Interviewer: The target is an HTH cro/C1-type domain-containing protein from Niabella: MLLTGIAIVAKQLREKLGLSQEEVVNDIKIKTDISIHIGRIETAVGNISVSNLSLLCEYYNISLSKFMTKVEEAMKKIKRQK

The starting nanobody, numbered sequentially rather than by an antibody scheme, is: QVQLVESGGGLVQAGGSLRLSCAASGSDFNILVMGWYRQAPGKQRELVAAIGLSGSTKYADSVKGRFTLSRDNAKNTVYLQMNSLKPEDTAVYYCNVRTGGEYWGQGTQVTVSS

The predicted pose of the binder on its target:
Amino acid sequence: MLLTGIAIVAKQLREKLGLSQEEVVNDIKIKTDISIHIGRIETAVGNISVSNLSLLCEYYNISLSKFMTKVEEAMKKIKRQK
Amino acid sequence: QVQLVESGGGLVQAGGSLRLSCAASGSDFNILVMGWYRQAPGKQRELVAAIGLSGSTKYADSVKGRFTLSRDNAKNTVYLQMNSLKPEDTAVYYCNVRTGGEYWGQGTQVTVSS
């Protein structure tokens, strides 16, 4: 599941930095004036636009291609558990 | 790569003040968290203070009310104003910066004499 993979990777990047979801929302809002619902992304509730995904990757200093590579790795682990 | 330049340490009498600075350079990364850790002889390195992009701060209980952390996002520089210094604050202070990777300064000695 793609959205579950995105949720896993987004949470990993945030926790590695020691940031709360609220801190990430605030950081992105102050830099871009865009509100991204980090909690919904990290619980795989609803879609994320390509535009917002790109903005999230920019915030975390990770290329979209590297982010999606991590997502595909997470999806493989999910499939192995089924 | 991120390079860190620390300044502002030294010797000060108890009750005095010092201001530490740490400038981050090297590339156009978002510097997501900036802050200070300290390590006294024979002790583990501990968080002193950290600040995020939006200015959200976290302080160790032992420094709350005495130390103030701020950052200048245009200069990628973090400042630690240390007031009402105590001998217990004597330590090597390390700048810490997180971008996804983690980077440490070389450390600056702060010595508080009684």
């Amino acid at each position: 599941m793609l959205l579950t993979g995105i949720a896993i990777v987004a949470k990993q990047l945030r926790e590695k930095l020691g940031l709360s979801q609220e801190e990430v929302v605030n950081d992105i809002k102050i830099k871009t004036d865009i509100s991204i619902h980090i909690g919904r992304i990290e619980t795989a509730v609803g879609n994320i636009s390509v535009s917002n995904l790109s903005l999230l990757c920019e915030y975390y200093n990770i290329s979209l291609s590297k982010f999606m590579t991590k997502v595909e790795e997470a999806m493989k682990k999910i499939k192995r558990q089924k | 790569q991120v390079q860190l330049v620390e300044s502002g340490g030294g010797l000060v009498q108890a009750g005095g003040s010092l201001r530490l600075s740490c400038a981050a350079s090297g590339s156009d990364f978002n510097i997501l968290v900036m802050g200070w850790y300290r390590q006294a002889p024979g002790k583990q390195r501990e968080l002193v203070a950290a600040i995020g992009l939006s200015g959200s701060t976290k302080y160790a209980d032992s420094v709350k009310g005495r130390f103030t952390l701020s950052r200048d996002n245009a200069k990628n520089t973090v400042y630690l104003q240390m007031n009402s210094l105590k001998p217990e604050d004597t330590a090597v202070y390390y700048c810490n910066v997180r971008t996804g990777g983690e980077y440490w300064g070389q450390g600056t000695q702060v010595t508080v004499s009684s």

Designer: Every structure and binding effect discussed here is computed, not measured.

Interviewer: The first trial is F29D in the binder's CDR1, where phenylalanine rests against target N61. Is it predicted to strengthen or weaken binding?

Designer: To weaken it greatly, with no reliable bound arrangement. Losing the ring may remove support that this version of the loop needs.

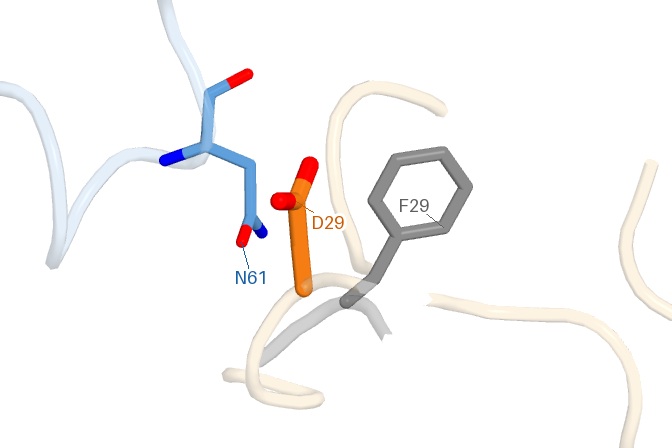
F29D near target N61, overlaid on the earlier pose, with the old side chain gray, the new one orange and target residues blue. Only one of the repeated predictions is pictured each time, with dashes for its possible hydrogen bonds; a bond that most other predictions lack is treated as absent in the text.

Interviewer: Binder N30 hydrogen-bonds to target K31, N61 and the backbone of E58 and Y59. In CDR2, L53 lies against target D27 and Y59. Should we expect N30D with L53F to improve things?

Designer: No, expect a steep decline. No convincing complex emerges, and either substitution could be responsible.

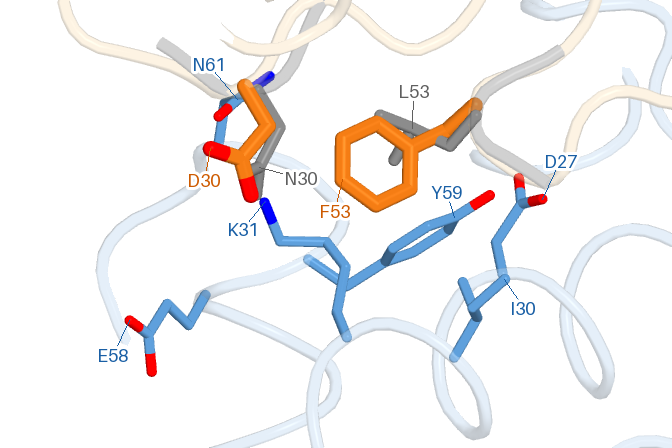
N30D and L53F on the earlier pose, near target D27, K31, Y59 and N61.

Interviewer: Binder G52 only grazes target D27. What is the consequence of G52N?

Designer: Reduced predicted binding. Asparagine merely brushes target L19, E23 and D27, while binder N30 loses its bonds to the target backbone. The added side chain may nudge the loops out of place.

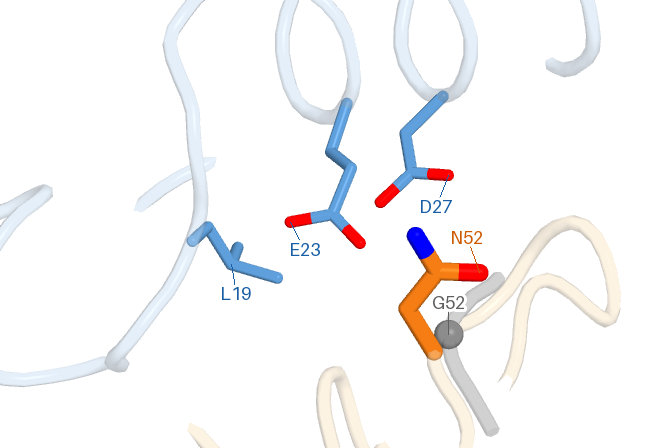
G52N near target L19, E23 and D27.

Interviewer: N30M with S54L replaces the hydrogen-bonding N30 and a serine that bonds to target D27 and touches N26. Stronger or weaker?

Designer: Predicted to be much weaker, without a dependable pose. Neither hydrophobic side chain can replace the polar bonds, which plausibly explains it.

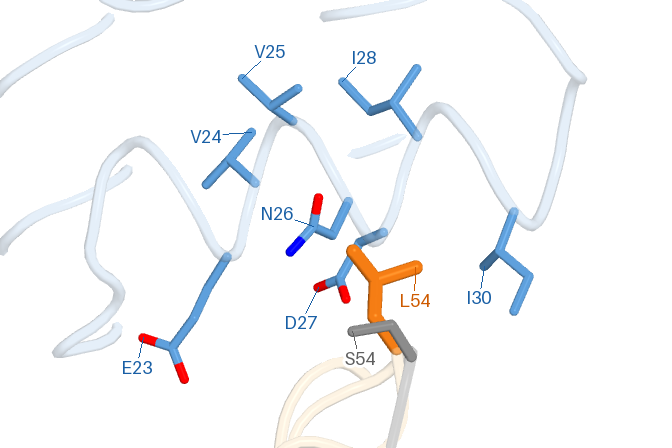
S54L on the earlier pose, near target E23, N26 and D27.

Interviewer: Would N30R with L53F, changing two residues that contact target Y59, improve the binder?

Designer: No, expect a large decline and no clear placement. Arginine might repel target K31, but its effect cannot be separated from the phenylalanine's.

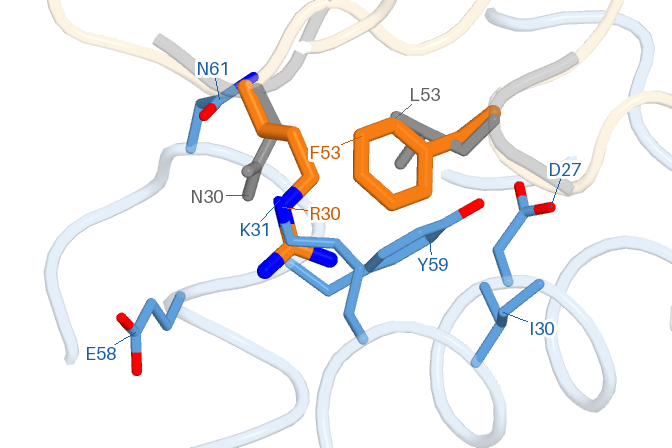
N30R and L53F on the earlier pose, near target D27, K31 and Y59.

Interviewer: G101, in CDR3, has no steady target contact. How would you summarise G101E?

Designer: Enhanced predicted binding, so it becomes the reference, the design later trials build on. Glutamate makes no steady contact either, but the backbone of binder G100 gains a hydrogen bond to target K16. The benefit may come through loop shape.

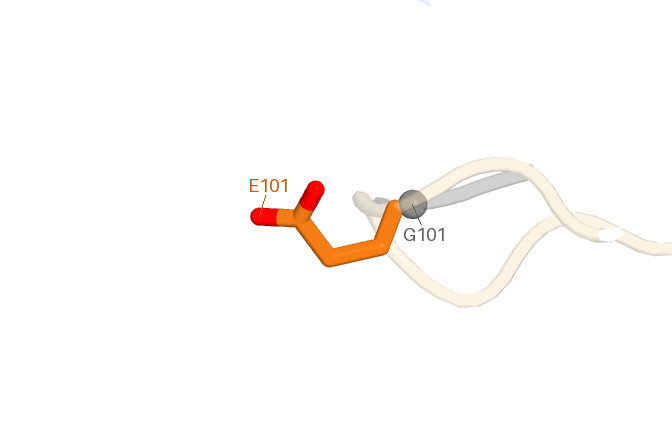
G101E, with no target residue close enough to draw.

Interviewer: N30T with S54K alters the binder's hydrogen-bond partners for target K31, N61 and D27. Does binding strengthen or weaken?

Designer: It is predicted to weaken sharply, leaving the pose uncertain. Lysine could complement D27 in charge, but may be too long for serine's place, and threonine may not reach asparagine's partners.

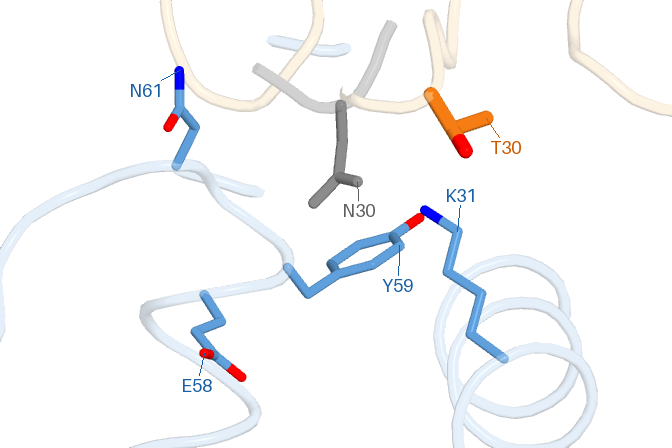
N30T near target K31, E58, Y59 and N61.

Interviewer: Binder L53 leans on target D27, and binder S56 hydrogen-bonds to target E23. Should L53D with S56A help?

Designer: No, expect a severe decline, with no trustworthy pose. Putting a negative charge beside D27 is a plausible cause, though this pair does not isolate it.

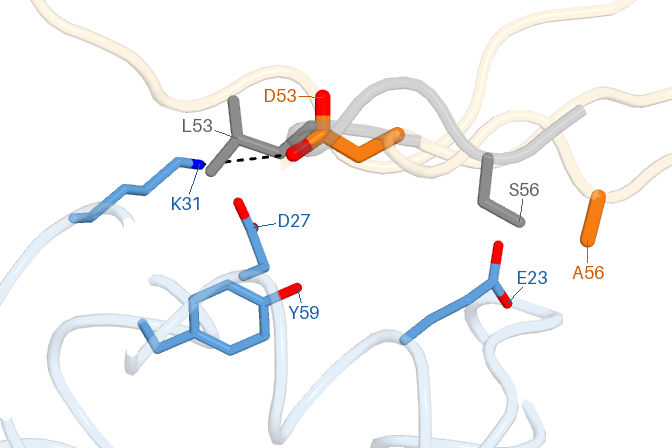
L53D and S56A near target E23, D27, K31 and Y59.

Interviewer: What follows from F29L with G100T, at the residues touching target N61 and bonding to target K16?

Designer: Greatly reduced predicted binding, and no settled complex. Branched threonine may restrict a turn that glycine allows, or leucine may replace the ring poorly.

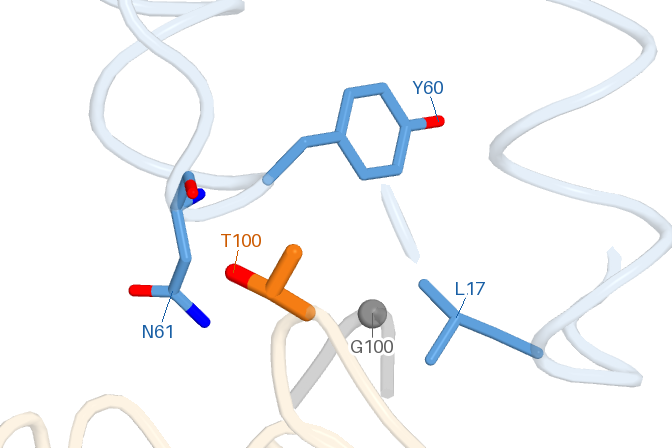
G100T on the earlier pose, near target L17, Y60 and N61.

Interviewer: Binder R98 touches target L17 and bonds to its backbone. Which way does binding go with R98Y plus G100D, at the K16 contact?

Designer: It is predicted to fall steeply. Without a reliable pose, I can only suggest that tyrosine cannot reproduce arginine's flexible reach.

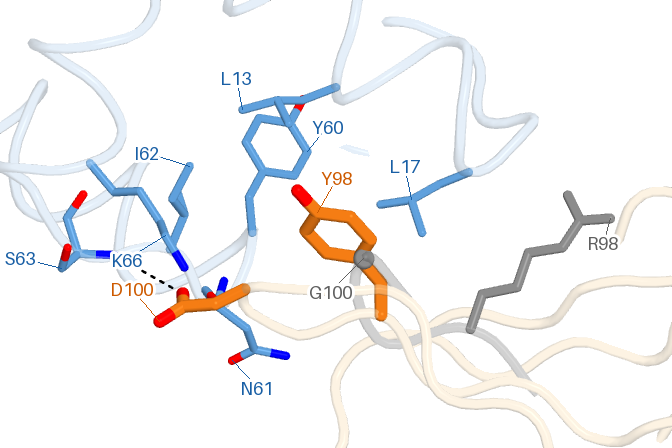
R98Y and G100D near target L17, Y60, N61 and K66.

Interviewer: Binder L32 sits against target L17, Y59 and Y60, and binder F29 against target N61. Should we expect a gain from F29D with L32I?

Designer: Yes, improvement is expected, and this becomes the reference. Aspartate still touches N61, isoleucine keeps L17 and Y59, and binder N30 gains packing against target K31. F29D alone fares badly in the starting design, so isoleucine, the inherited E101, or both may let the loop accommodate it.

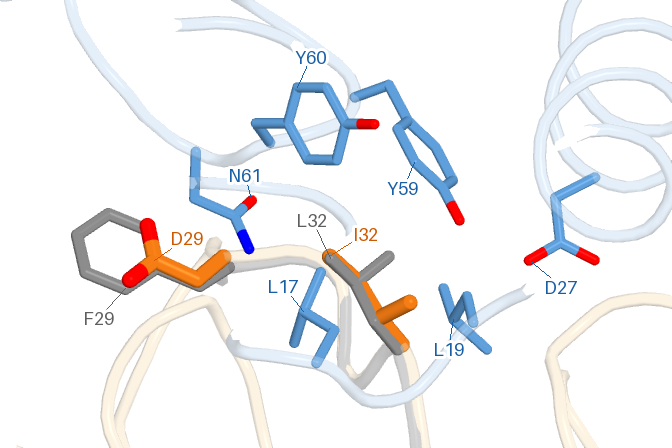
L32I and F29D near target L17, Y59, Y60 and N61.

Interviewer: Binder K58 forms a salt bridge with target E23 and bonds to the backbone of target G18. Summarise K58Y together with D29I, at the N61 contact.

Designer: Reduced binding in the prediction. Isoleucine still meets N61, but tyrosine has no steady contact, and binder N30 loses a bond to N61. The missing salt bridge probably contributes.

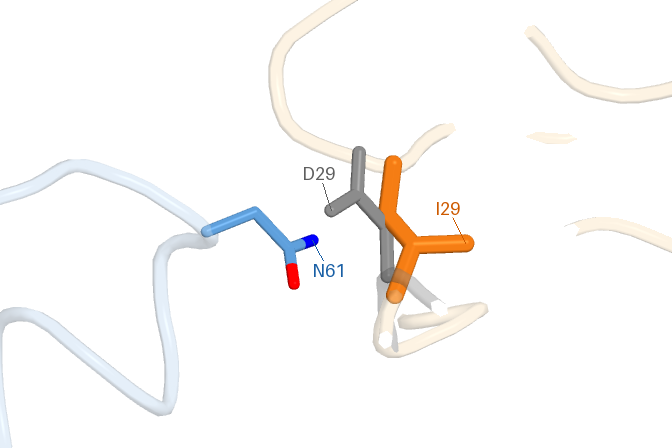
D29I beside target N61.

Interviewer: Binder V33 contacts target L19, and G52 skims target D27. Does V33Y with G52P strengthen or weaken binding?

Designer: It is predicted to weaken it severely, with no credible docking. Tyrosine may crowd L19, or proline may distort CDR2.

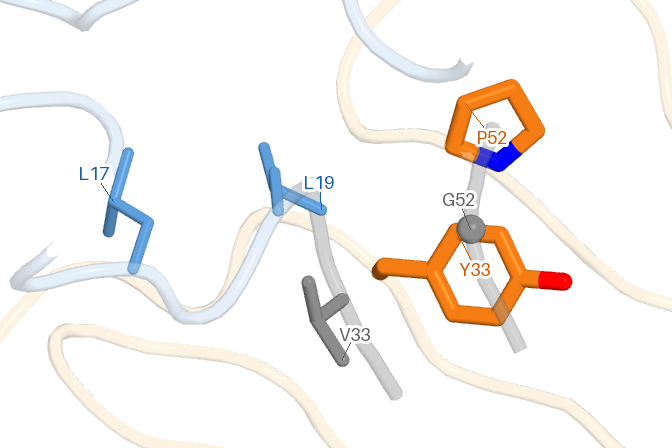
V33Y and G52P near target L17 and L19.

Interviewer: Would S56G, replacing the serine that bonds to target E23, improve the binder?

Designer: No, expect no meaningful change, and the reference stays. The bond disappears but seems dispensable, perhaps because binder K58 also engages E23.

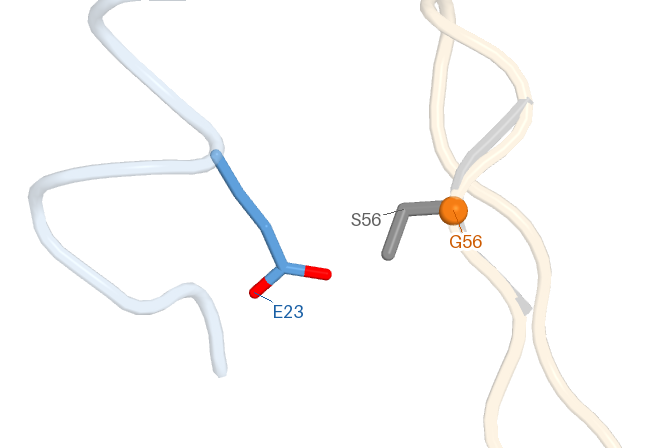
S56G near target E23.

Interviewer: What about N30W with I32F, at the bonding network around target K31 and N61 and the packing against target L17 and Y59?

Designer: Much poorer predicted binding, with the pose unresolved. Two larger aromatic side chains may overfill this region.

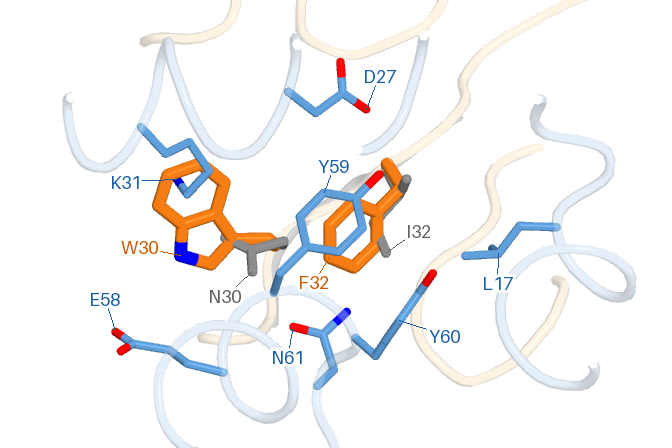
N30W and I32F on the earlier pose, near target L17, K31, Y59 and N61.

Interviewer: N30H with G52N changes that same network and the glycine just reaching target D27. Stronger or weaker?

Designer: Predicted to be stronger, and both substitutions enter the reference. Histidine gives up the hydrogen bonds to target K31 and E58, keeps those to Y59 and N61, and nestles against K31, Y59 and N61. Binder N52 now bonds to target D27, and R98 regains its packing against target L17. A compact polar ring may combine bonding with packing, while the earlier decline with G52N suggests that asparagine depends on its surroundings. Neither gets sole credit.

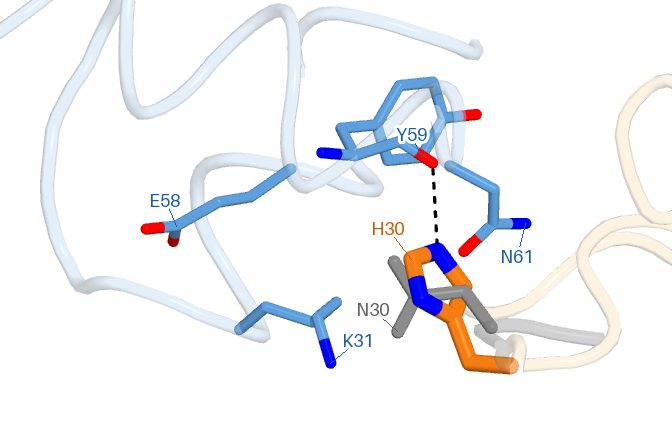
N30H near target K31, E58, Y59 and N61.

Interviewer: Binder L53 now touches target D27, K31 and Y59, with a backbone bond to D27, and G100 still bonds to target K16. Should L53F with G100N be an improvement?

Designer: No, expect a decline. Asparagine keeps the K16 bond and adds one to target N61, but binder H30 loses a bond and packing there. Phenylalanine reaches target I30 while losing Y59 and the D27 bond. The new contacts apparently do not repay those losses.

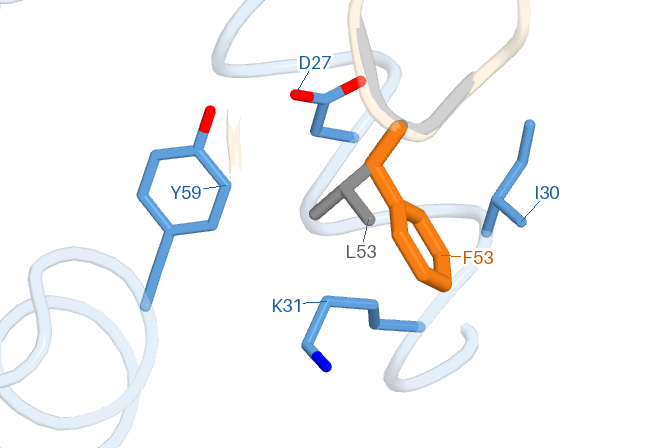
L53F near target D27, I30, K31 and Y59.

Interviewer: What is the consequence of S54A with R98Y, whose current side chains bond to target D27 and the L17 backbone?

Designer: Sharply reduced predicted binding, with no well-defined complex. Losing polar anchors in two loops at once may be too much.

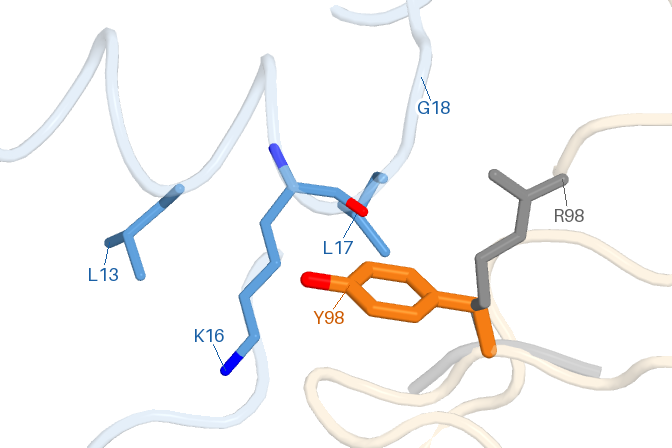
R98Y on the earlier pose, near target L13, K16, L17 and G18.

Interviewer: I32P with G100D changes the packing against target L17 and Y59 and the residue bonding to target K16. Does that strengthen or weaken binding?

Designer: It is predicted to weaken it greatly, despite new contacts. Proline touches target L17, Y59 and Y60, while aspartate trades K16 for a backbone bond to Y60 and a salt bridge with target K66. However, binder D29 and H30 lose contacts with target N61, and D29 approaches the like-charged target E58. The binder may have shifted unfavorably.

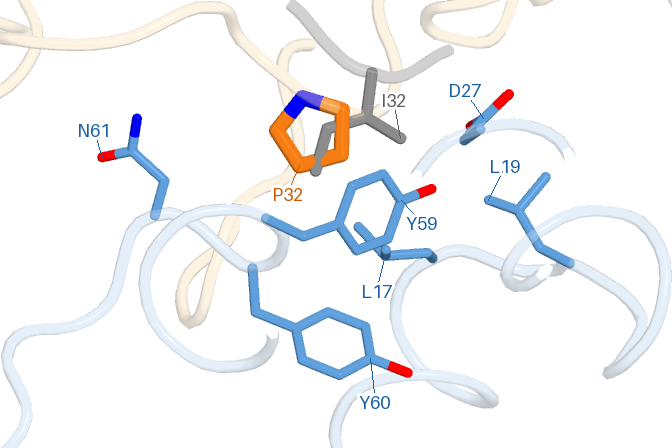
I32P near target L17, Y59, Y60 and N61.

Interviewer: Which design is best overall?

Designer: The one carrying F29D, N30H, L32I, G52N and G101E, predicted to bind far better than the start, with a confidently modelled interface: QVQLVESGGGLVQAGGSLRLSCAASGSDDHIIVMGWYRQAPGKQRELVAAINLSGSTKYADSVKGRFTLSRDNAKNTVYLQMNSLKPEDTAVYYCNVRTGEEYWGQGTQVTVSS

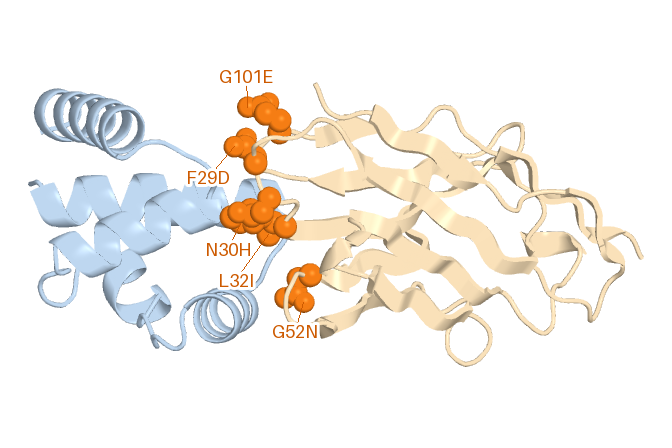
The final complex, with the target pale blue, the binder pale orange and side chains differing from the start as orange spheres.

Interviewer: What does this target want from a binder?

Designer: In CDR1, the predictions favor a compact hydrogen-bonding residue at 30, histidine in the best design, facing target K31, Y59 and N61. Modest aliphatic side chains at 32 and 33 cover target L17, Y59 and L19. In CDR2, they favor small polar residues at 52 and 54 for target D27, leucine between them, and lysine at 58 for target E23, while serine at 56 appears optional. In CDR3, they favor arginine at 98 for the target's L17 backbone and glycine at 100 beside target K16.

They disfavor variants with large aromatics or prolines at these contacts, or acids at 53 and 100, although that evidence comes from paired substitutions. Binder D29 and N52 are favored only alongside other changes, so a substitution that fares poorly alone can still belong in a better combination.